# A nanobody at the helical face of Prp

The surface this nanobody covers on Prp, a bacterial ribosomal processing cysteine protease, is a helical stretch with neighbouring strands and loops. Its nonpolar side chains lie close to acidic ones and to exposed backbone.

Target sequence: MLEIRILDKKDAICVRAEGHTGYAEEGKDIVCAGVSALLQTLLMWLAEEYGDRLEVEKRKGFLQVTFPAEEKSRFVFSVFLKGLREIERIYSKHLDIKEVKNDV

Starting nanobody: QVQLQESGGGLVQAGGSLRLSCAASGTTVSINLAGWYRQAPGKEREFVATISRLGRTFYADSVKGRFTISRDNAKNTVYLQMNSLKPEDTAVYYCAVLDLGISMDSERARYWGQGTQVTVSS

Residues are numbered sequentially along each chain, without an antibody numbering scheme. All structures and binding effects here are computed, and only experiments could confirm them. Each trial edits the incumbent, the best design so far, and is compared with it.

## CDR3 and CDR2 near the acidic residues

Problem 1. Is complex formation predicted to be favoured or disfavoured by D105A in CDR3?

Solution. Disfavoured, so the starting design remains the incumbent. The binder's Asp105 sits near the like-charged target Glu26. Alanine removes that charge but only grazes target Glu26 and Lys60, and the binder's Leu100 loses contact with target Met44. Any relief from repulsion seems too small to offset the losses.

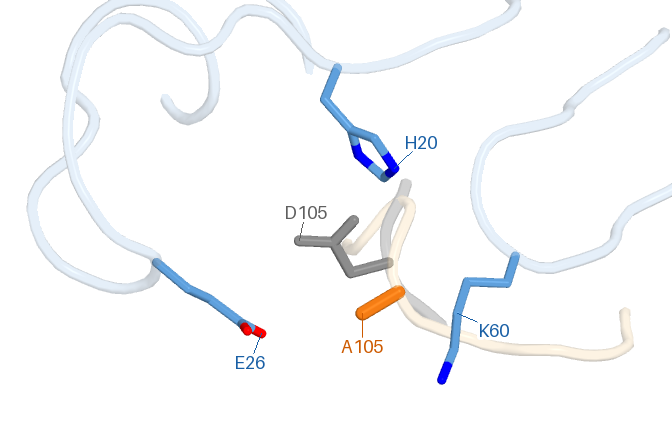
D105A is shown near target His20, Glu26 and Lys60, with the old side chain gray, the new one orange and target residues blue. Throughout, dashed lines are the polar contacts of just the one model drawn; the text follows the consensus of the predictions, so the two can differ.

Problem 2. Does R56G in CDR2 reduce the binder's predicted hold on the target?

Solution. Yes, greatly, and the edit is dropped. The binder's Arg56 forms a salt bridge with target Glu49, whereas the glycine variant cannot be placed reliably. Losing the charge pair is a likely cause, though glycine may also loosen the loop.

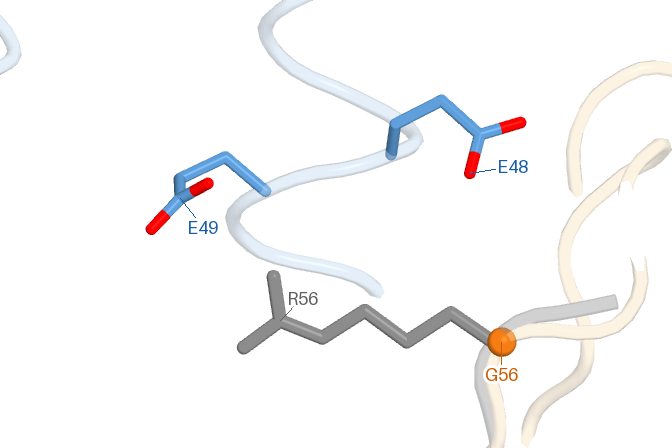
R56G is laid onto the earlier design's pose beside target Glu48 and Glu49.

Problem 3. Does the T50L variant, edited in CDR2, lose or gain predicted affinity?

Solution. It gains, and becomes the incumbent. The binder's Thr50 only brushes target Gly51 and Asp52, while leucine rests against Asp52. The longer side chain probably fills spare room beside this target loop; even a charged residue offers some nonpolar surface.

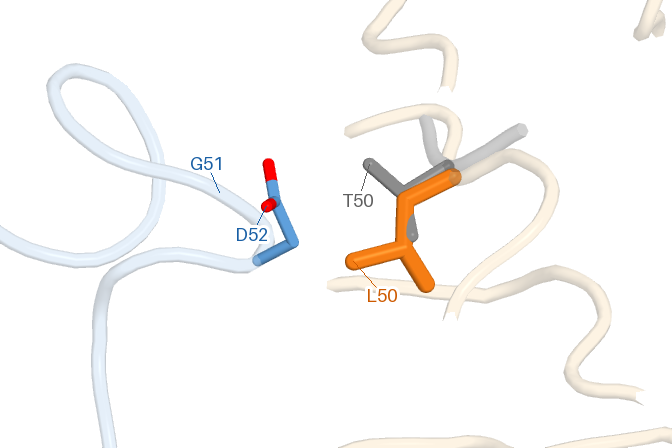
T50L is shown beside target Gly51 and Asp52.

Problem 4. Would D105L be expected to make the binder bind any differently?

Solution. No, essentially no differently, so Asp105 stays. Leucine replaces the like-charge encounter with packing against target Glu26. Its bulk may make up for something alanine lacks, but neither edit shows a benefit from removing the charge.

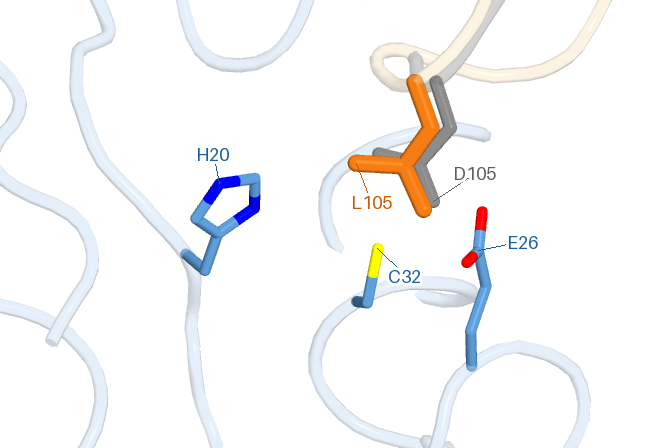
D105L is shown near target His20, Glu26 and Cys32.

Problem 5. Is modelled complex formation favoured or disfavoured by L50T with F58Y in CDR2?

Solution. Strongly disfavoured, and neither is kept. Restoring the binder's Thr50 gives up the packing against target Asp52. The binder's Phe58 lies against target Glu49, Tyr50 and Gly51; tyrosine keeps only the Gly51 packing and hydrogen-bonds to the backbone of Glu48 and Glu49. The loss exceeds the earlier gain from T50L, suggesting that these bonds are a poor exchange for the ring's fit.

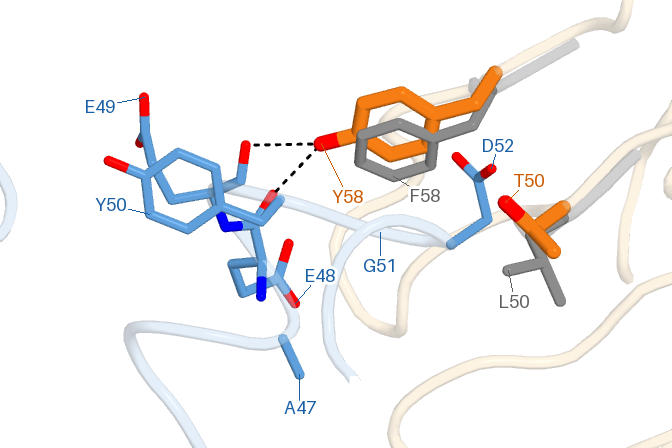
L50T and F58Y are shown along target residues Ala47 to Asp52.

## CDR3 along the helical surface

Problem 6. Do I102S and M104N together reduce the predicted hold?

Solution. No, it is about the same, and the incumbent stands. The binder's Ile102 skims target Ser36 and Gln40, while its Met104 nestles against Ser36, Leu39, Gln40 and Leu63. Neither replacement makes a lasting contact. The binder's Leu100 and Ser103 lose backbone hydrogen bonds to target Lys58, and its Asp105 leaves target Glu26. The contacts do not explain why so much loss costs so little.

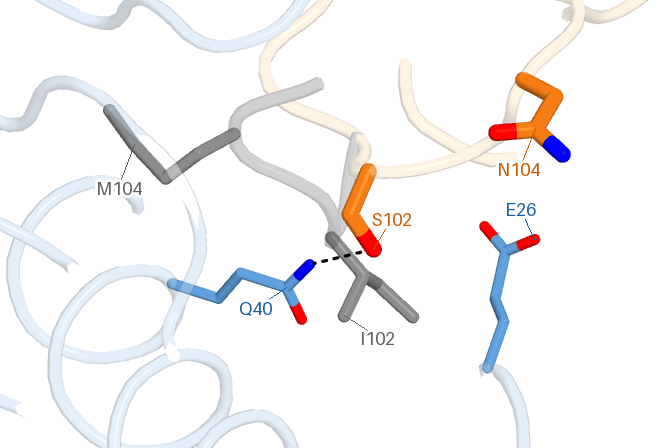
I102S and M104N are shown near target Glu26 and Gln40, with the old binder laid onto the new pose.

Problem 7. Does the variant with I102S and M104Y lose or gain computed affinity?

Solution. It gains, and both edits enter the incumbent. The binder's Ser102 is as marginal as isoleucine was. Its Tyr104 keeps methionine's contacts with target Ser36 and Leu39, trading Gln40 and Leu63 for Leu2, Cys32 and Val35. The binder's Asp105 now hydrogen-bonds to target His20 and the Gly61 backbone. Only position 104 differs from the previous trial, which points to tyrosine, whose ring plausibly suits this largely nonpolar pocket.

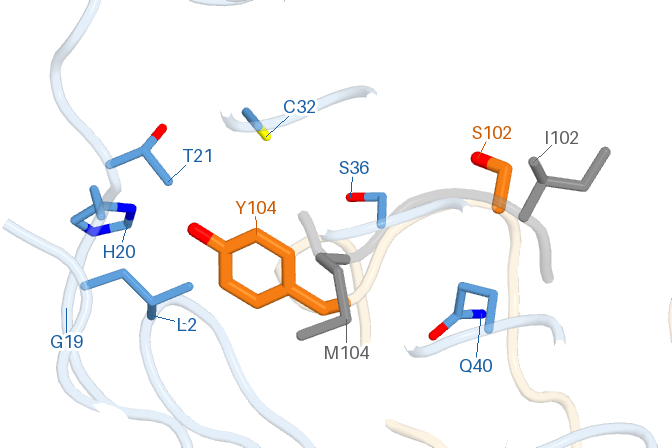
I102S and M104Y are shown with target Leu2, His20, Cys32, Ser36 and Gln40.

Problem 8. Would L100N with G101L change predicted binding?

Solution. Yes, it becomes far weaker, and both are discarded. The binder's Leu100 lies against target Leu43 and Met44 and makes backbone hydrogen bonds to Gln40 and Lys58; asparagine manages only glancing contact. Leu101 keeps glycine's backbone bond to target Gln40 and reaches Leu43 and Leu63. Despite new contacts elsewhere, the binder's Tyr104 loses target Leu2 and Val35. The pair may unseat the loop, but neither edit can be blamed alone.

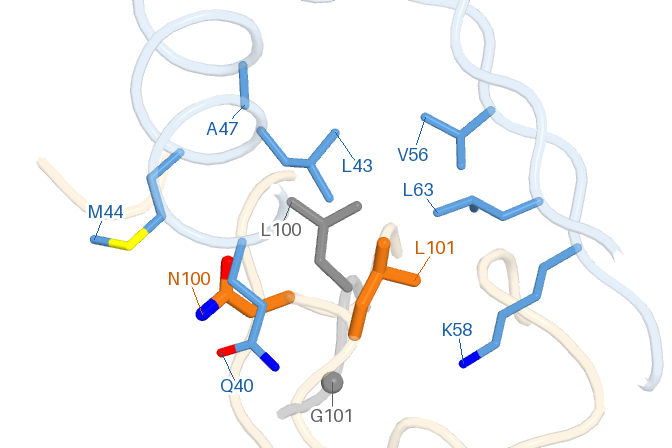
L100N and G101L are shown with target Gln40, Leu43, Met44, Lys58 and Leu63.

## CDR1 and the flanks of CDR3

Problem 9. Is complex formation computed to be favoured or disfavoured by L33E in CDR1?

Solution. Strongly disfavoured, so Leu33 stays. This binder leucine covers target Ala47 and Gly51, while glutamate keeps only Ala47. The binder's Arg53, Phe58 and Leu98 also lose contacts with target Glu48, Glu49 and Val56, respectively. A partly buried negative charge near an acidic patch is probably costly.

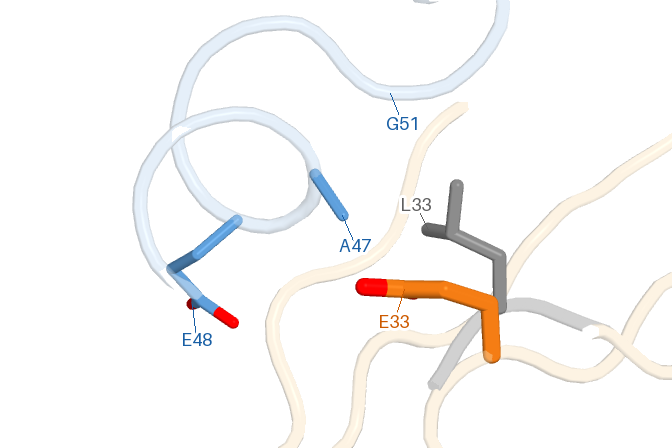
L33E is shown beside target Ala47, Glu48 and Gly51.

Problem 10. Does R110K in CDR3 loosen the modelled hold?

Solution. No, it is essentially unaffected, and the edit is not adopted. The binder's Arg110 hydrogen-bonds to the backbone of target Leu54, while lysine merely brushes target Val56. That bond appears dispensable.

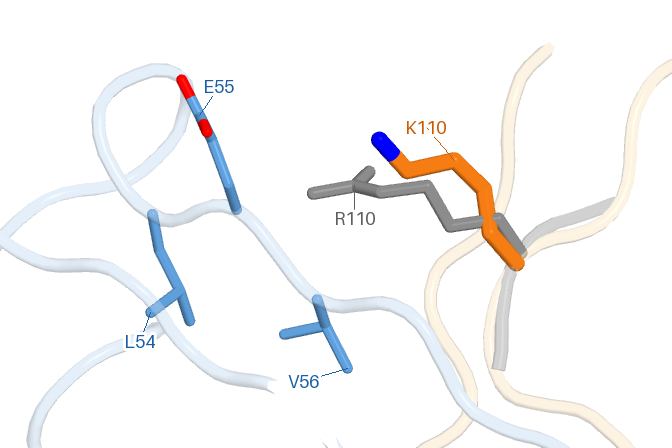
R110K is shown beside target Leu54, Glu55 and Val56.

Problem 11. Does the variant with L100P and G101V lose or gain predicted affinity?

Solution. It loses, and the incumbent stands. The binder's Pro100 still meets target Leu43 but loses Met44 and the backbone bonds to Gln40 and Lys58; proline has no amide hydrogen to donate. Val101 leans on target Gln40 and Met44 without glycine's hydrogen bond. The binder's Ser102 gains a backbone bond to target Lys58, but its Tyr104 loses target Leu2, Val35 and Ser36. Again, changing this pair seems to disturb the tyrosine's seating.

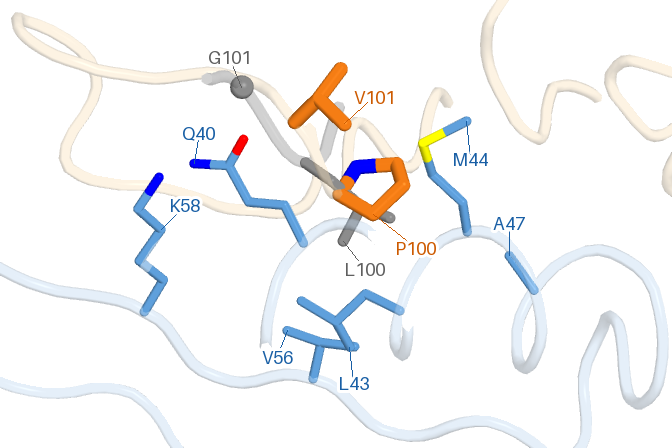
L100P and G101V are shown with target Gln40, Leu43, Met44 and Lys58.

Problem 12. Would L100R with D105L alter the expected binding?

Solution. Yes, it becomes far weaker, and neither is kept. No trustworthy pose emerges, so the new contacts are unknown. Arginine brings charge to the binder position facing nonpolar target Leu43 and Met44. D105L was neutral earlier, but it now removes the side chain that bonds to target His20 and Gly61, so either edit could contribute.

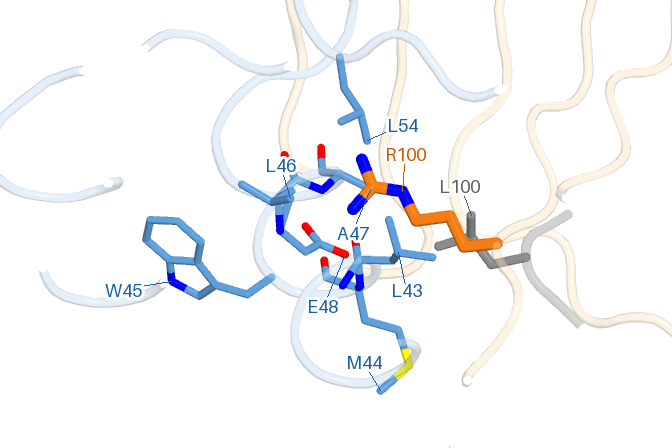
L100R is laid onto the earlier design's pose near target Leu43, Met44 and Ala47.

## The helix end and the CDR3 contacts

Problem 13. Is predicted complex formation favoured or disfavoured by L54F in CDR2 with R110N in CDR3?

Solution. Neither, and the incumbent is unchanged. Like the leucine it replaces, the binder's Phe54 rests against target Glu48, but backbone bonds to Glu48 from binder positions 53 and 54 disappear, as does packing from its Ser52. Asn110 bonds to the backbone of target Val56 instead of Leu54. Both positions look tolerant, although opposing effects could cancel.

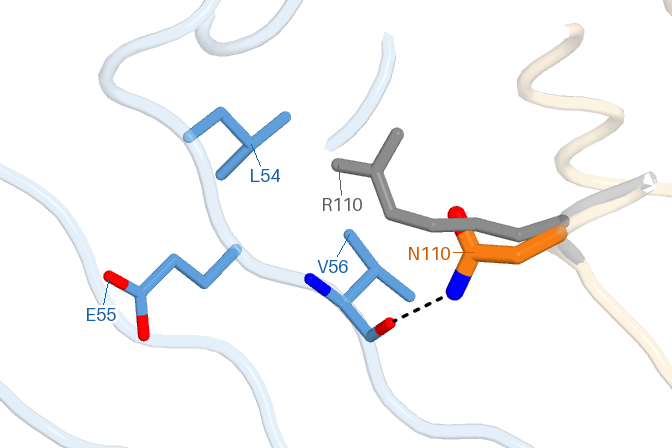
R110N is shown beside target Leu54, Glu55 and Val56.

Problem 14. Do L33N and Y104N together reduce the computed hold?

Solution. Yes, greatly, and both are rejected. The binder's Asn33 keeps target Ala47 and bonds to its backbone, but loses Gly51. Asn104 leaves the tyrosine's pocket and only grazes target Lys60. The binder's Leu50, Arg53 and Gly101 also lose contacts. Earlier trials suggest that both replacements are unfavourable, though their shares cannot be separated here.

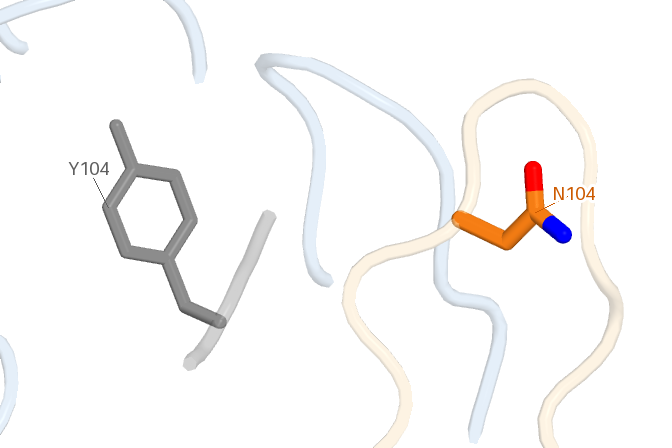
Y104N is shown with the old binder laid onto the new pose and no target residue close enough to draw.

Problem 15. Does the variant with S52Q and R53F in CDR2 lose or gain predicted affinity?

Solution. It loses heavily, and is set aside. The binder's Ser52 and the backbone of its Arg53 hydrogen-bond to target Glu48, but the variant's placement is too uncertain to read contacts. Glutamine may crowd the serine's site, and phenylalanine removes a positive charge near acidic residues; either could matter.

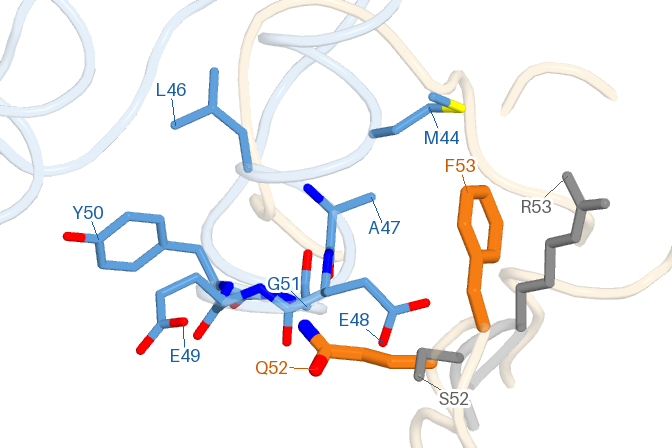
S52Q and R53F are laid onto the earlier design's pose near target Ala47, Glu48 and Glu49.

Problem 16. Would S102T with S106G in CDR3 make any difference to modelled binding?

Solution. No, essentially none, so neither is adopted. The binder's Thr102 skims target Ser36 and Gln40 just as serine does. Its Gly106 exchanges a faint contact with target Lys58 for a hydrogen bond between its backbone and that of Lys60. Glycine's added flexibility may offset that bond.

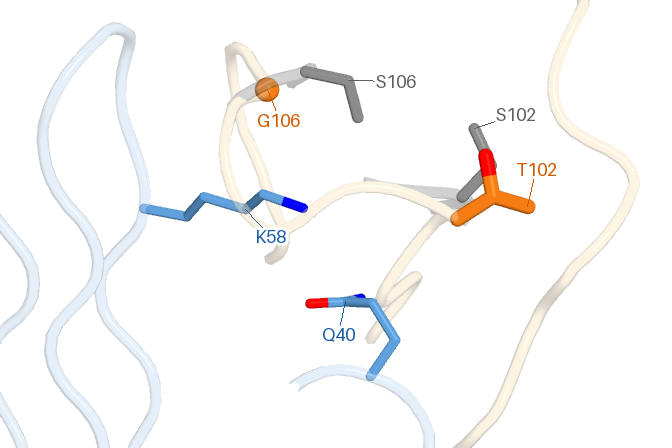
S102T and S106G are shown near target Gln40 and Lys58.

## What the target wants

The best design overall comes from trial 7 and carries T50L, I102S and M104Y. It is predicted to bind far better than the start, with a confidently modelled interface.

Final sequence: QVQLQESGGGLVQAGGSLRLSCAASGTTVSINLAGWYRQAPGKEREFVALISRLGRTFYADSVKGRFTISRDNAKNTVYLQMNSLKPEDTAVYYCAVLDLGSSYDSERARYWGQGTQVTVSS

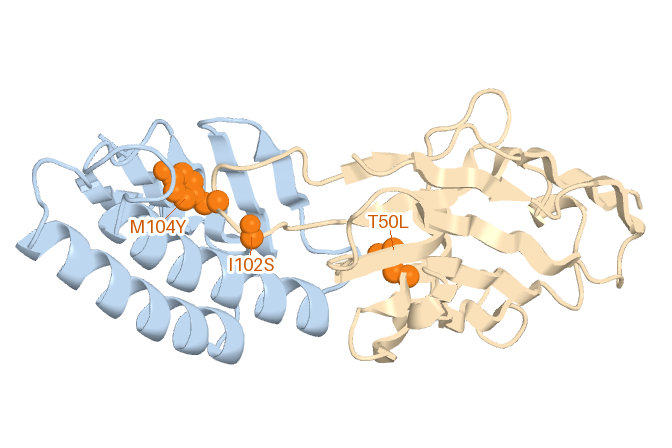
The final complex is shown with the target pale blue, the binder pale orange and side chains that differ from the start as orange spheres.

In CDR3, the predictions favour tyrosine at binder position 104, against target Leu2, Cys32, Val35, Ser36 and Leu39. They favour keeping the binder's Leu100 and Gly101, which combine packing against target Leu43 and Met44 with backbone bonds to Gln40 and Lys58, although these positions are never edited singly. The binder's Asp105 is worth retaining despite its initial closeness to a like charge.

Around the helix end, they favour nonpolar side chains at binder positions 33, 50 and 58, the binder's small Ser52 and its Arg53 beside target Glu48, and its Arg56 paired with target Glu49. Binder positions 54, 102, 106 and 110 appear more forgiving.

The predictions discourage an acid at binder position 33, glycine at 56, and trading close nonpolar packing for polar groups. An extra hydrogen bond does not by itself signal a better design.